Q: The target is a MarR-family DNA-binding transcriptional regulator from Eubacteriales.

Target sequence: MNRYLGIYRRCELYYIREELEKYGLLSLEGRLLPLIKDKCMSQEELGYMMNLDKGRIARAVSLLEEKGLLCRQVNEKNRRQKLLSLSEAGVEMVKNIEEIYRKWDNICYTGFTAEEQALYQDFIKRMAENAAEYRRKNGGCLNG

Starting binder: QESEEELFEELAKFVKDLKEEAESRFDKFEKKFKKYMKKLKKDSKGDGDDSDSEIKKALKKYFKLLYKHEKVMDLLDELLFILEFQ

The predicted pose of the binder on its target:
């Protein structure tokens, strides 16, 4: 593991948690809420996206619903499925969360040119694509 | 002799076990709470004011407990992250 990536991730974790706390949000809540776009989304989709068990997702959703930040409805096409959407307060909270991430990015990109930022983003995207391709090829077919 | 790496691995295992136990116990509590709420709602159909207040009080207590449980789970996840990266 790249030790500098570890340092970046730990510092990010602390910064984001501290900023979210100012809004009364837990870390998981702050990661979940922005994933719920203006469109309806299922809890199952969130579970897959977050790689978290159903219990953790359901409880975080319940807390967010209690705070009035999201709503859930039965999917009329699949009545066993609940669909999630942001409330008006939820849309505003997502803007606050996105501002927290933008401020963190500004701190981390101190001294970077716009060209350097674009290159870094491209390199990370390409690394992620290569890693995902490896998993796809080896996760279903190869013995380690 | 036991290395620092082995000690951190043992602690991470312990934290994972704590998370699993806490989840299991909270799941059992939630099942009991759901049954209690269903009974409370059925009993309230003939008596609006006091019954609605009781339901609201029960829900308020539940969400306080849920918040505390999830806060602990967040902190345990953070600890696991730290242990796995140093």
């Amino acid at each position: 593991m790249n030790r500098y990536l570890g340092i970046y991730r730990r510092c990010e974790l602390y910064y984001i948690r501290e900023e979210l706390e100012k809004y009364g949000l837990l870390s998981l809540e702050g990661r979940l809420l922005p994933l719920i776009k203006d469109k309806c989304m299922s809890q199952e989709e969130l579970g897959y996206m977050m790689n978290l068990d159903k219990g953790r997702i359901a409880r975080a959703v319940s807390l967010l619903e209690e705070k009035g930040l999201l709503c859930r409805q039965v999917n009329e096409k699949n009545r066993r499925q609940k669909l999630l959407s942001l409330s008006e307060a939820g849309v505003e909270m997502v803007k606050n969360i996105e501002e927290i991430y933008r401020k963190w990015d500004n701190i981390c990109y101190t001294g970077f040119t716009a060209e350097e930022q674009a290159l870094y983003q491209d390199f990370i995207k390409r690394m992620a694509e290569n890693a995902a391709e490896y998993r796809r090829k080896n996760g279903g077919c190869l013995n380690g | 002799q036991e290395s620092e790496e082995e000690l951190f691995e043992e602690l991470a295992k312990f934290v994972k076990d704590l998370k699993e136990e806490a989840e299991s116990r909270f799941d059992k509590f939630e099942k009991k709470f759901k049954k209690y709420m269903k009974k409370l709602k059925k009993d309230s159909k003939g008596d609006g004011d006091d019954s609605d207040s009781e339901i609201k009080k029960a829900l308020k207590k539940y969400f306080k407990l849920l918040y505390k449980h999830e806060k602990v789970m967040d902190l345990l996840d953070e600890l696991l992250f730290i242990l796995e990266f140093q």

A: Every structure here, and every gain or loss of binding, is computed rather than measured.

Q: Briefly, what do the binder mutations Phe26Asn and Phe63Tyr do to binding?

A: Little, by prediction, so the start remains the baseline. Asn26 only grazes target Arg59, where phenylalanine rested. Tyr63 keeps contact with target Glu66 but loses Ser62. Binder His69 gains contact with Arg59 while binder Glu30 loses its salt bridge there.

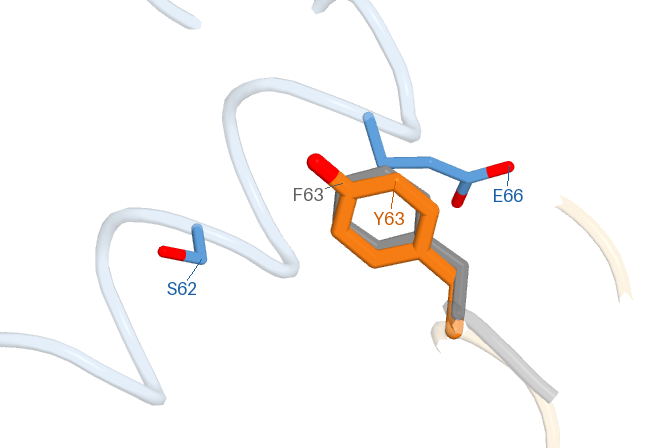
Phe63Tyr beside target Ser62 and Glu66, with the old side chain gray, the new one orange and target residues blue. Dashes in these pictures mark polar contacts in a single prediction; the discussion ignores those that don't recur across predictions.

Q: Should Tyr67His and Phe81Glu go into affinity maturation?

A: They are optional; predicted binding hardly moves, and the baseline stays. His67 meets target Leu26 as tyrosine did. Phe81 lies against target Arg9, Arg10 and Leu13; glutamate keeps Leu13 and forms a salt bridge with Arg9, perhaps offsetting the lost ring.

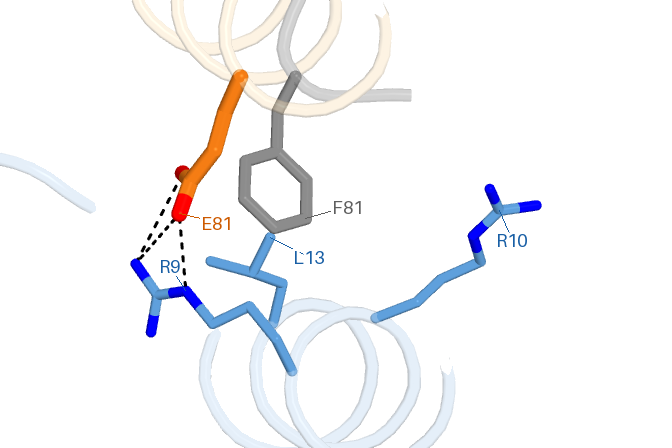
Phe81Glu with target Arg9, Arg10 and Leu13.

Q: Are Asp27Glu, Tyr67Asp, Asp77Gln and Glu78Asp bad news?

A: Yes, predicted binding falls sharply, with no reliable placement on the target. Neutralizing Asp77 removes the charge that pairs with target Arg56, and shortening Glu78 may put target Arg17 out of reach, but no single mutation can be blamed.

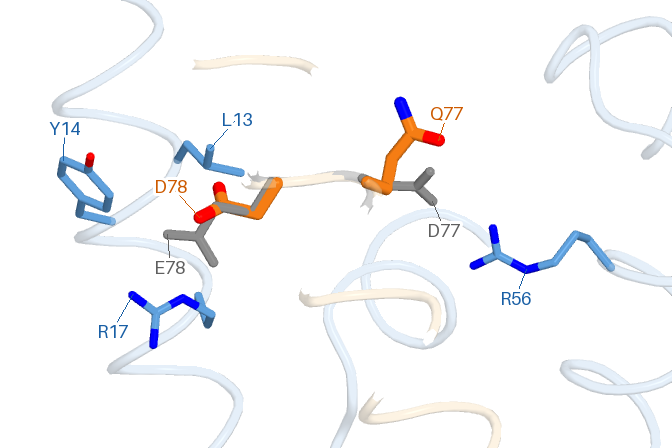
Glu78Asp and Asp77Gln, overlaid on the earlier pose, near target Arg17 and Arg56.

Q: Do Tyr67Phe, Lys71Met and Phe85Glu make the binder less effective?

A: Yes, in the model. Positions 67 and 71 still touch target Leu26, Phe67 adds target Leu63, and Glu85 swaps a backbone hydrogen bond to target Arg10 for a salt bridge. These contacts don't explain the decline.

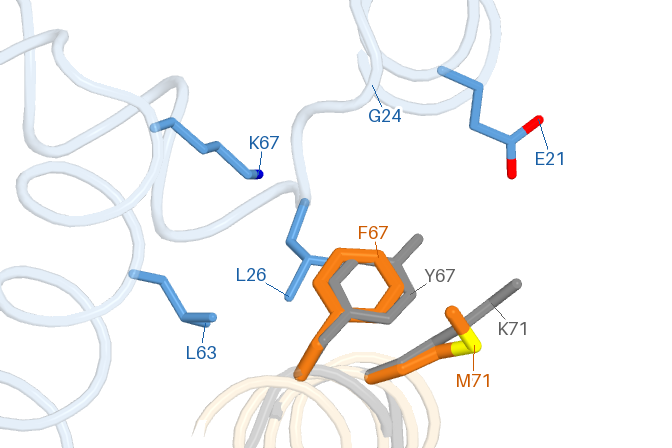
Tyr67Phe and Lys71Met near target Leu26 and Leu63.

Q: What about Asp27Glu with Asp74Tyr?

A: They impair predicted binding. Position 27 skims target Arg59 either way. Asp74 hydrogen-bonds to the backbone of target Ser27 and Leu28 and pairs with Arg56; tyrosine keeps only Ser27, plausibly a poor trade. Binder Glu23 and Met73 also lose touch with Arg56.

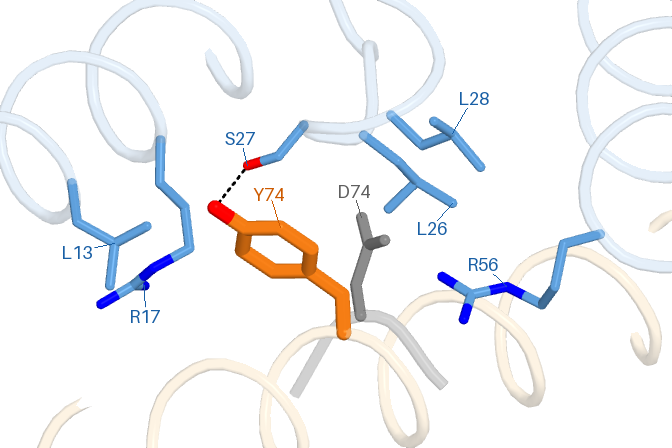
Asp74Tyr with target Ser27, Leu28 and Arg56.

Q: Are Lys19Met and Glu70Leu worth carrying forward?

A: Yes, they seem to boost binding in the model, and this variant becomes the baseline. Met19 removes a positive charge near target Arg56. Leu70 gives up salt bridges to target Arg56 and Arg59, but keeps nonpolar contact with Arg59 and Leu63 and adds Leu26. Binder Tyr67 now reaches Leu63 too. Less repulsion, better hydrophobic burial or both could be responsible.

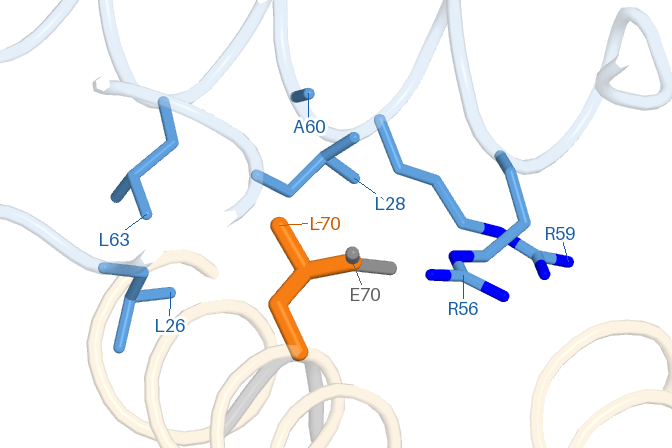
Glu70Leu among target Leu26, Arg56, Arg59 and Leu63.

Q: Does binding suffer with Leu66Ile, Tyr67Leu, Leu70Met and Asp74Leu?

A: Yes, predicted binding drops steeply, and the binding mode becomes uncertain. Three mutations reshape the side chains covering target Leu63, while Leu74 cannot accept hydrogen bonds from the backbone of target Ser27 and Leu28. Either disruption could matter.

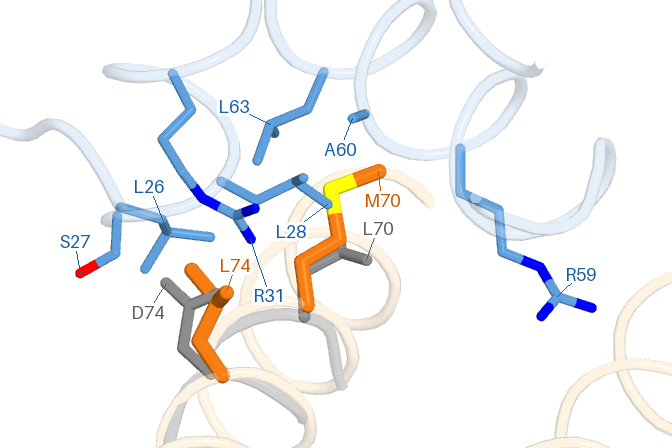
Asp74Leu and Leu70Met, overlaid on the earlier pose, near target Ser27, Leu28 and Leu63.

Q: Do Tyr67Trp, Asp74Ile and Ile82Val weaken the binder?

A: Greatly, by prediction, leaving no trustworthy complex. Isoleucine also lacks Asp74's hydrogen-bonding group. Tryptophan may crowd target Leu26 and Leu63, and valine shortens a side chain that touches target Arg10 and Tyr14.

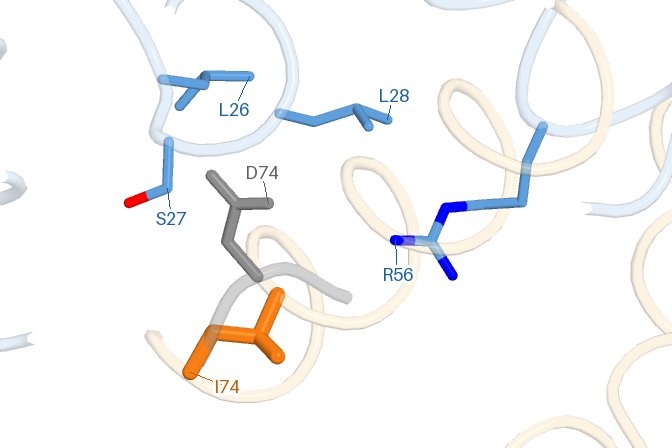
Asp74Ile, overlaid on the earlier pose, near target Ser27 and Leu28.

Q: In short, how do Phe26Glu, His69Gln and Leu70Tyr affect binding?

A: They severely impair it in the model, which finds no dependable arrangement. In the baseline, Phe26 leans on target Arg59 and His69 brushes it. Tyrosine may be too large for Leu70's place between target Leu26, Arg59 and Leu63, though it isn't tested alone.

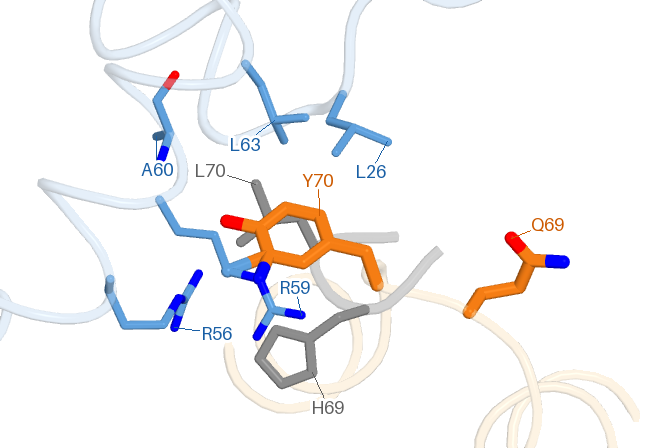
Leu70Tyr and His69Gln near target Leu26, Arg59 and Leu63.

Q: Should Phe26Leu, Met73Pro and Asp77Asn be kept?

A: No; predicted binding is far weaker, and the docking is unresolved. Phe26 loses its ring beside target Arg59. Proline probably distorts the second helix where Met73 meets target Arg56, and Asn77 lacks the charge for a salt bridge to that arginine.

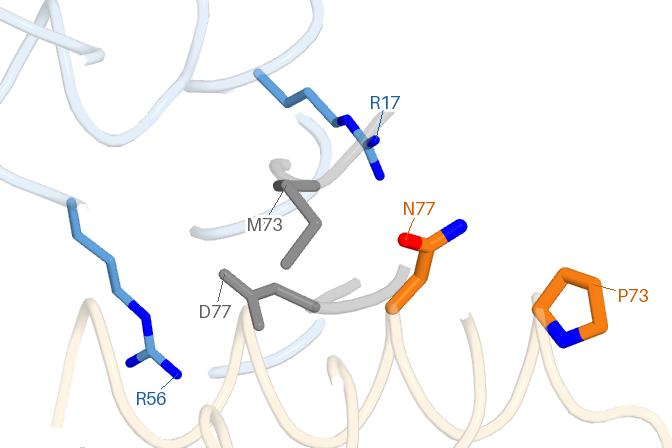
Asp77Asn and Met73Pro near target Arg17 and Arg56.

Q: Frankly, do Leu70Glu and Lys71Val hurt?

A: Yes, modelled binding declines. Glu70 retains only target Leu63, without recovering its original salt bridges, and Val71 scarcely reaches target Leu26. Binder Tyr67 loses Leu63. This fits a preference for leucine at 70, although the valine may contribute.

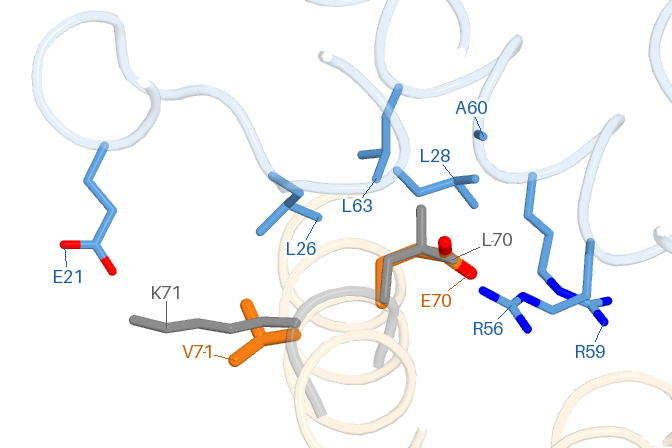
Leu70Glu and Lys71Val near target Leu26 and Leu63.

Q: Is the binder less effective with Tyr67Trp, Asp74Tyr, Glu78Ile and Gln86Asp?

A: Much less, by prediction, and its position is unclear. The variant removes both the aspartate that binds the backbone of target Ser27 and Leu28 and the glutamate paired with target Arg17, likely costly losses. Gln86 has only a glancing contact with target Arg10 to lose.

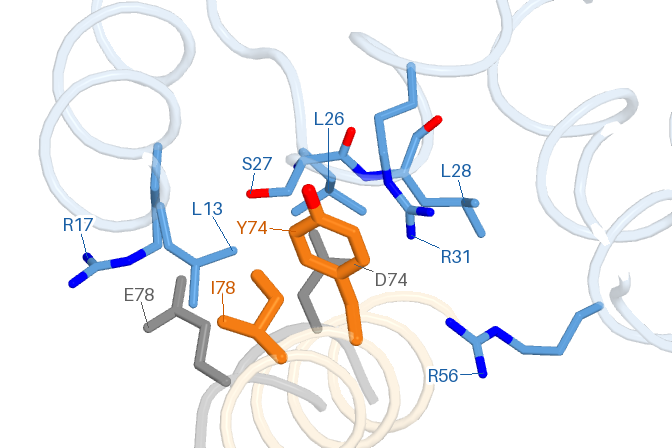
Asp74Tyr and Glu78Ile, overlaid on the earlier pose, near target Arg17, Ser27 and Leu28.

Q: And the effect of Glu21Ala, Tyr67Glu and Phe85Thr?

A: They improve predicted binding, giving a new baseline. Binder Glu67 loses target Leu26 but keeps Leu63 and forms a salt bridge with target Lys67. Thr85 hydrogen-bonds to target Arg10, whereas phenylalanine only grazed target Gly6. Binder position 21 has no lasting contact either way. Both new polar interactions may help.

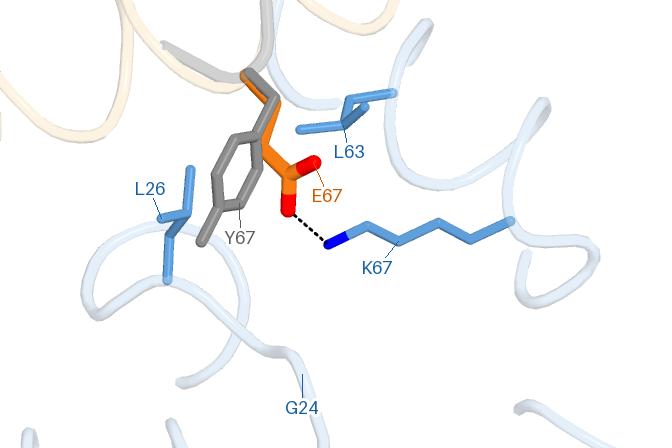
Tyr67Glu with target Leu26, Leu63 and Lys67.

Q: Do Glu23Asp, Phe63Arg, Glu67Asp and Phe81His belong in the next round?

A: No; they seem to undermine modelled binding badly, and no convincing complex emerges. The acids paired with target Arg59 and Lys67 both get shorter. Polar side chains replace Phe63, against target Ser62, Leu63 and Glu66, and Phe81, against Arg9 and Arg10. Their effects can't be separated.

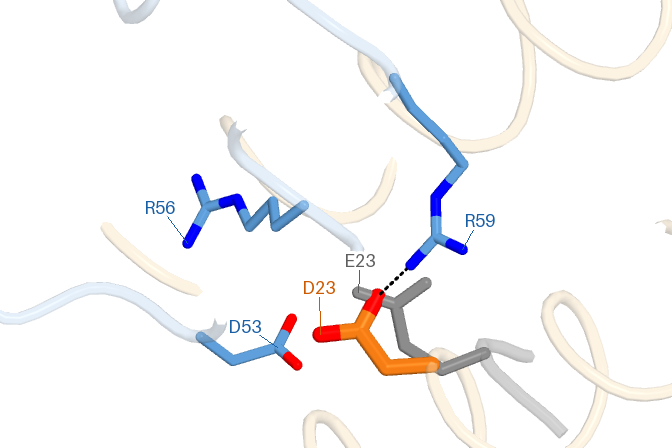
Glu23Asp near target Asp53, Arg56 and Arg59.

Q: Is there any harm in Arg25Ala, Phe33Tyr and Ala58Val?

A: No, the prediction is about neutral, so the baseline stays. None of these positions holds a steady contact with the target before or after.

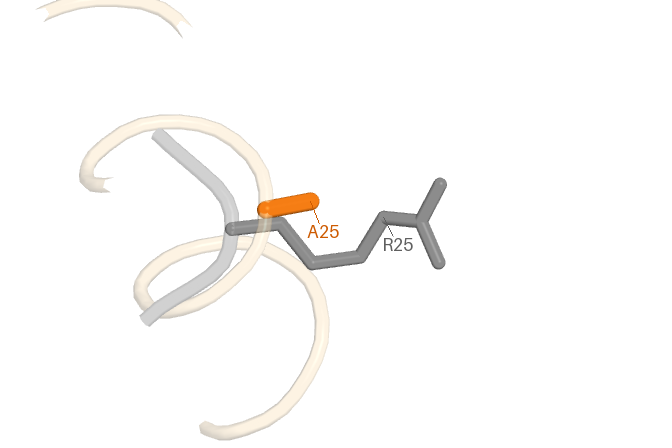
Arg25Ala, with no target residue close enough to draw.

Q: Do Leu7Ile, Glu23Thr, Lys32Ala and Met73Leu reduce effectiveness?

A: No, predicted binding rises, and this variant is now the baseline. Thr23 surrenders a salt bridge with target Arg59 but removes a negative charge near target Asp53, possibly a net benefit. Leu73 lies against target Arg56 as methionine did, and binder Glu67 gains target Leu26. Positions 7 and 32 make no steady contact, and no mutation is isolated.

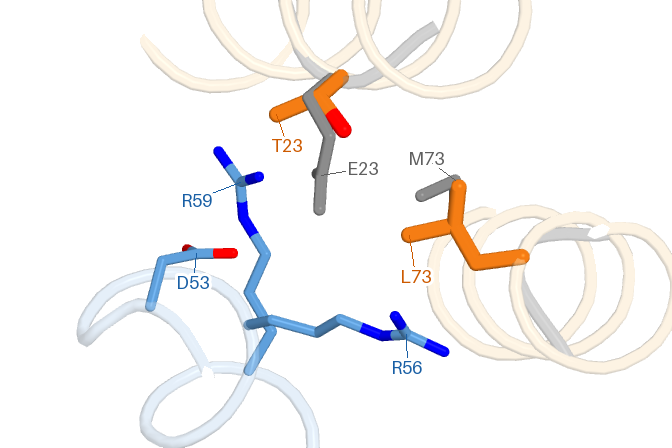
Glu23Thr and Met73Leu near target Asp53, Arg56 and Arg59.

Q: Briefly, what follows from Glu78Leu and Phe81Arg?

A: A large predicted loss. Leu78 touches target Leu13 and Tyr14 but forfeits the Arg17 salt bridge. Arg81 abandons the ring's contacts and puts positive charge near target Arg9 and Arg31. Repulsion is a reasonable suspect, since glutamate was tolerated there in an earlier variant.

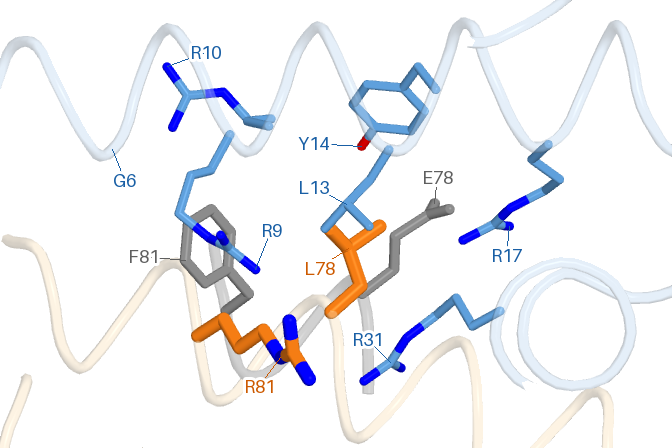
Phe81Arg and Glu78Leu near target Arg9, Leu13, Arg17 and Arg31.

Q: Should Glu67Asp, Leu73His and Leu75Arg be adopted?

A: No, they lower predicted binding. Asp67 keeps its salt bridge to target Lys67 but loses Leu26, while His73 still meets target Arg56. Arg75 pairs with target Glu21, yet brings like charge beside target Arg17, which leucine simply rested against; that may outweigh the gain.

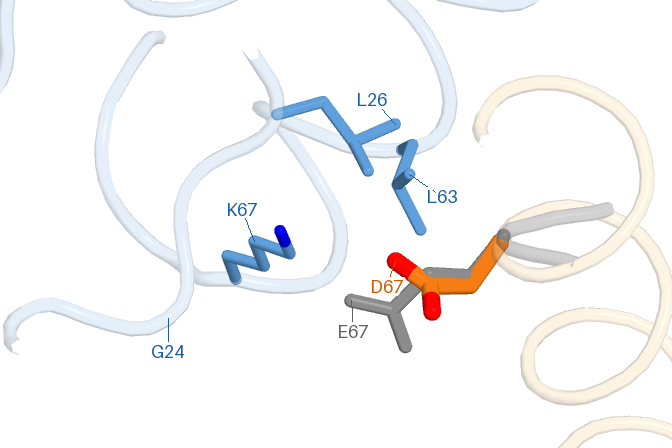
Glu67Asp with target Leu26, Leu63 and Lys67.

Q: Which design is best overall?

A: The one carrying Leu7Ile, Lys19Met, Glu21Ala, Glu23Thr, Lys32Ala, Tyr67Glu, Glu70Leu, Met73Leu and Phe85Thr. It is predicted to bind far better than the start, with a confidently modelled interface.

Final binder: QESEEEIFEELAKFVKDLMEAATSRFDKFEKAFKKYMKKLKKDSKGDGDDSDSEIKKALKKYFKLLEKHLKVLDLLDELLFILETQ

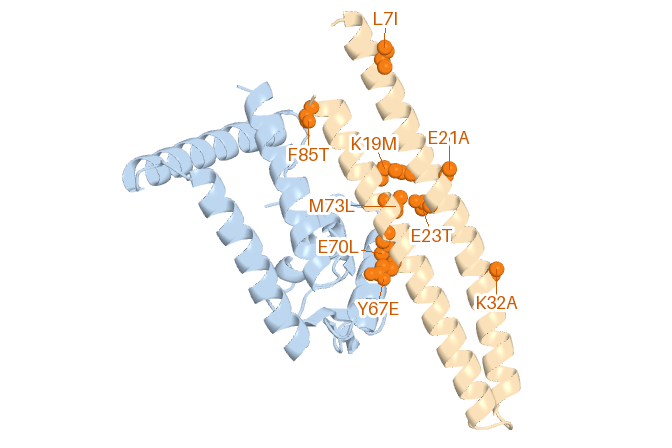
The final complex, with the target pale blue, the binder pale orange and side chains that differ from the start as orange spheres.

Q: What does this target want from a binder?

A: The predictions favor a hydrophobic patch and well-placed acids, mostly on the binder's second helix. Leu66 and Leu70 cover target Leu63 and Arg59, with Leu70 also reaching Leu26 and Ala60. Phe63, Leu73 and Phe81 add nonpolar contact with target Glu66, Arg56 and Leu13, respectively.

Asp74 binds the backbone of target Ser27 and Leu28, and every variant replacing it fares worse, though always with other mutations. Binder Glu67 pairs with target Lys67, Asp77 with Arg56, Glu78 with Arg17, and the first helix's Asp27 and Glu30 with Arg59. Thr85 supplies a hydrogen bond to target Arg10.

The predictions argue against positive charge near the target's arginines, negative charge near its Asp53, proline within the contact helix, an aromatic ring at binder position 70, and neutralizing binder positions 74, 77 or 78. Because the mutations come in groups, each of these preferences remains an inference.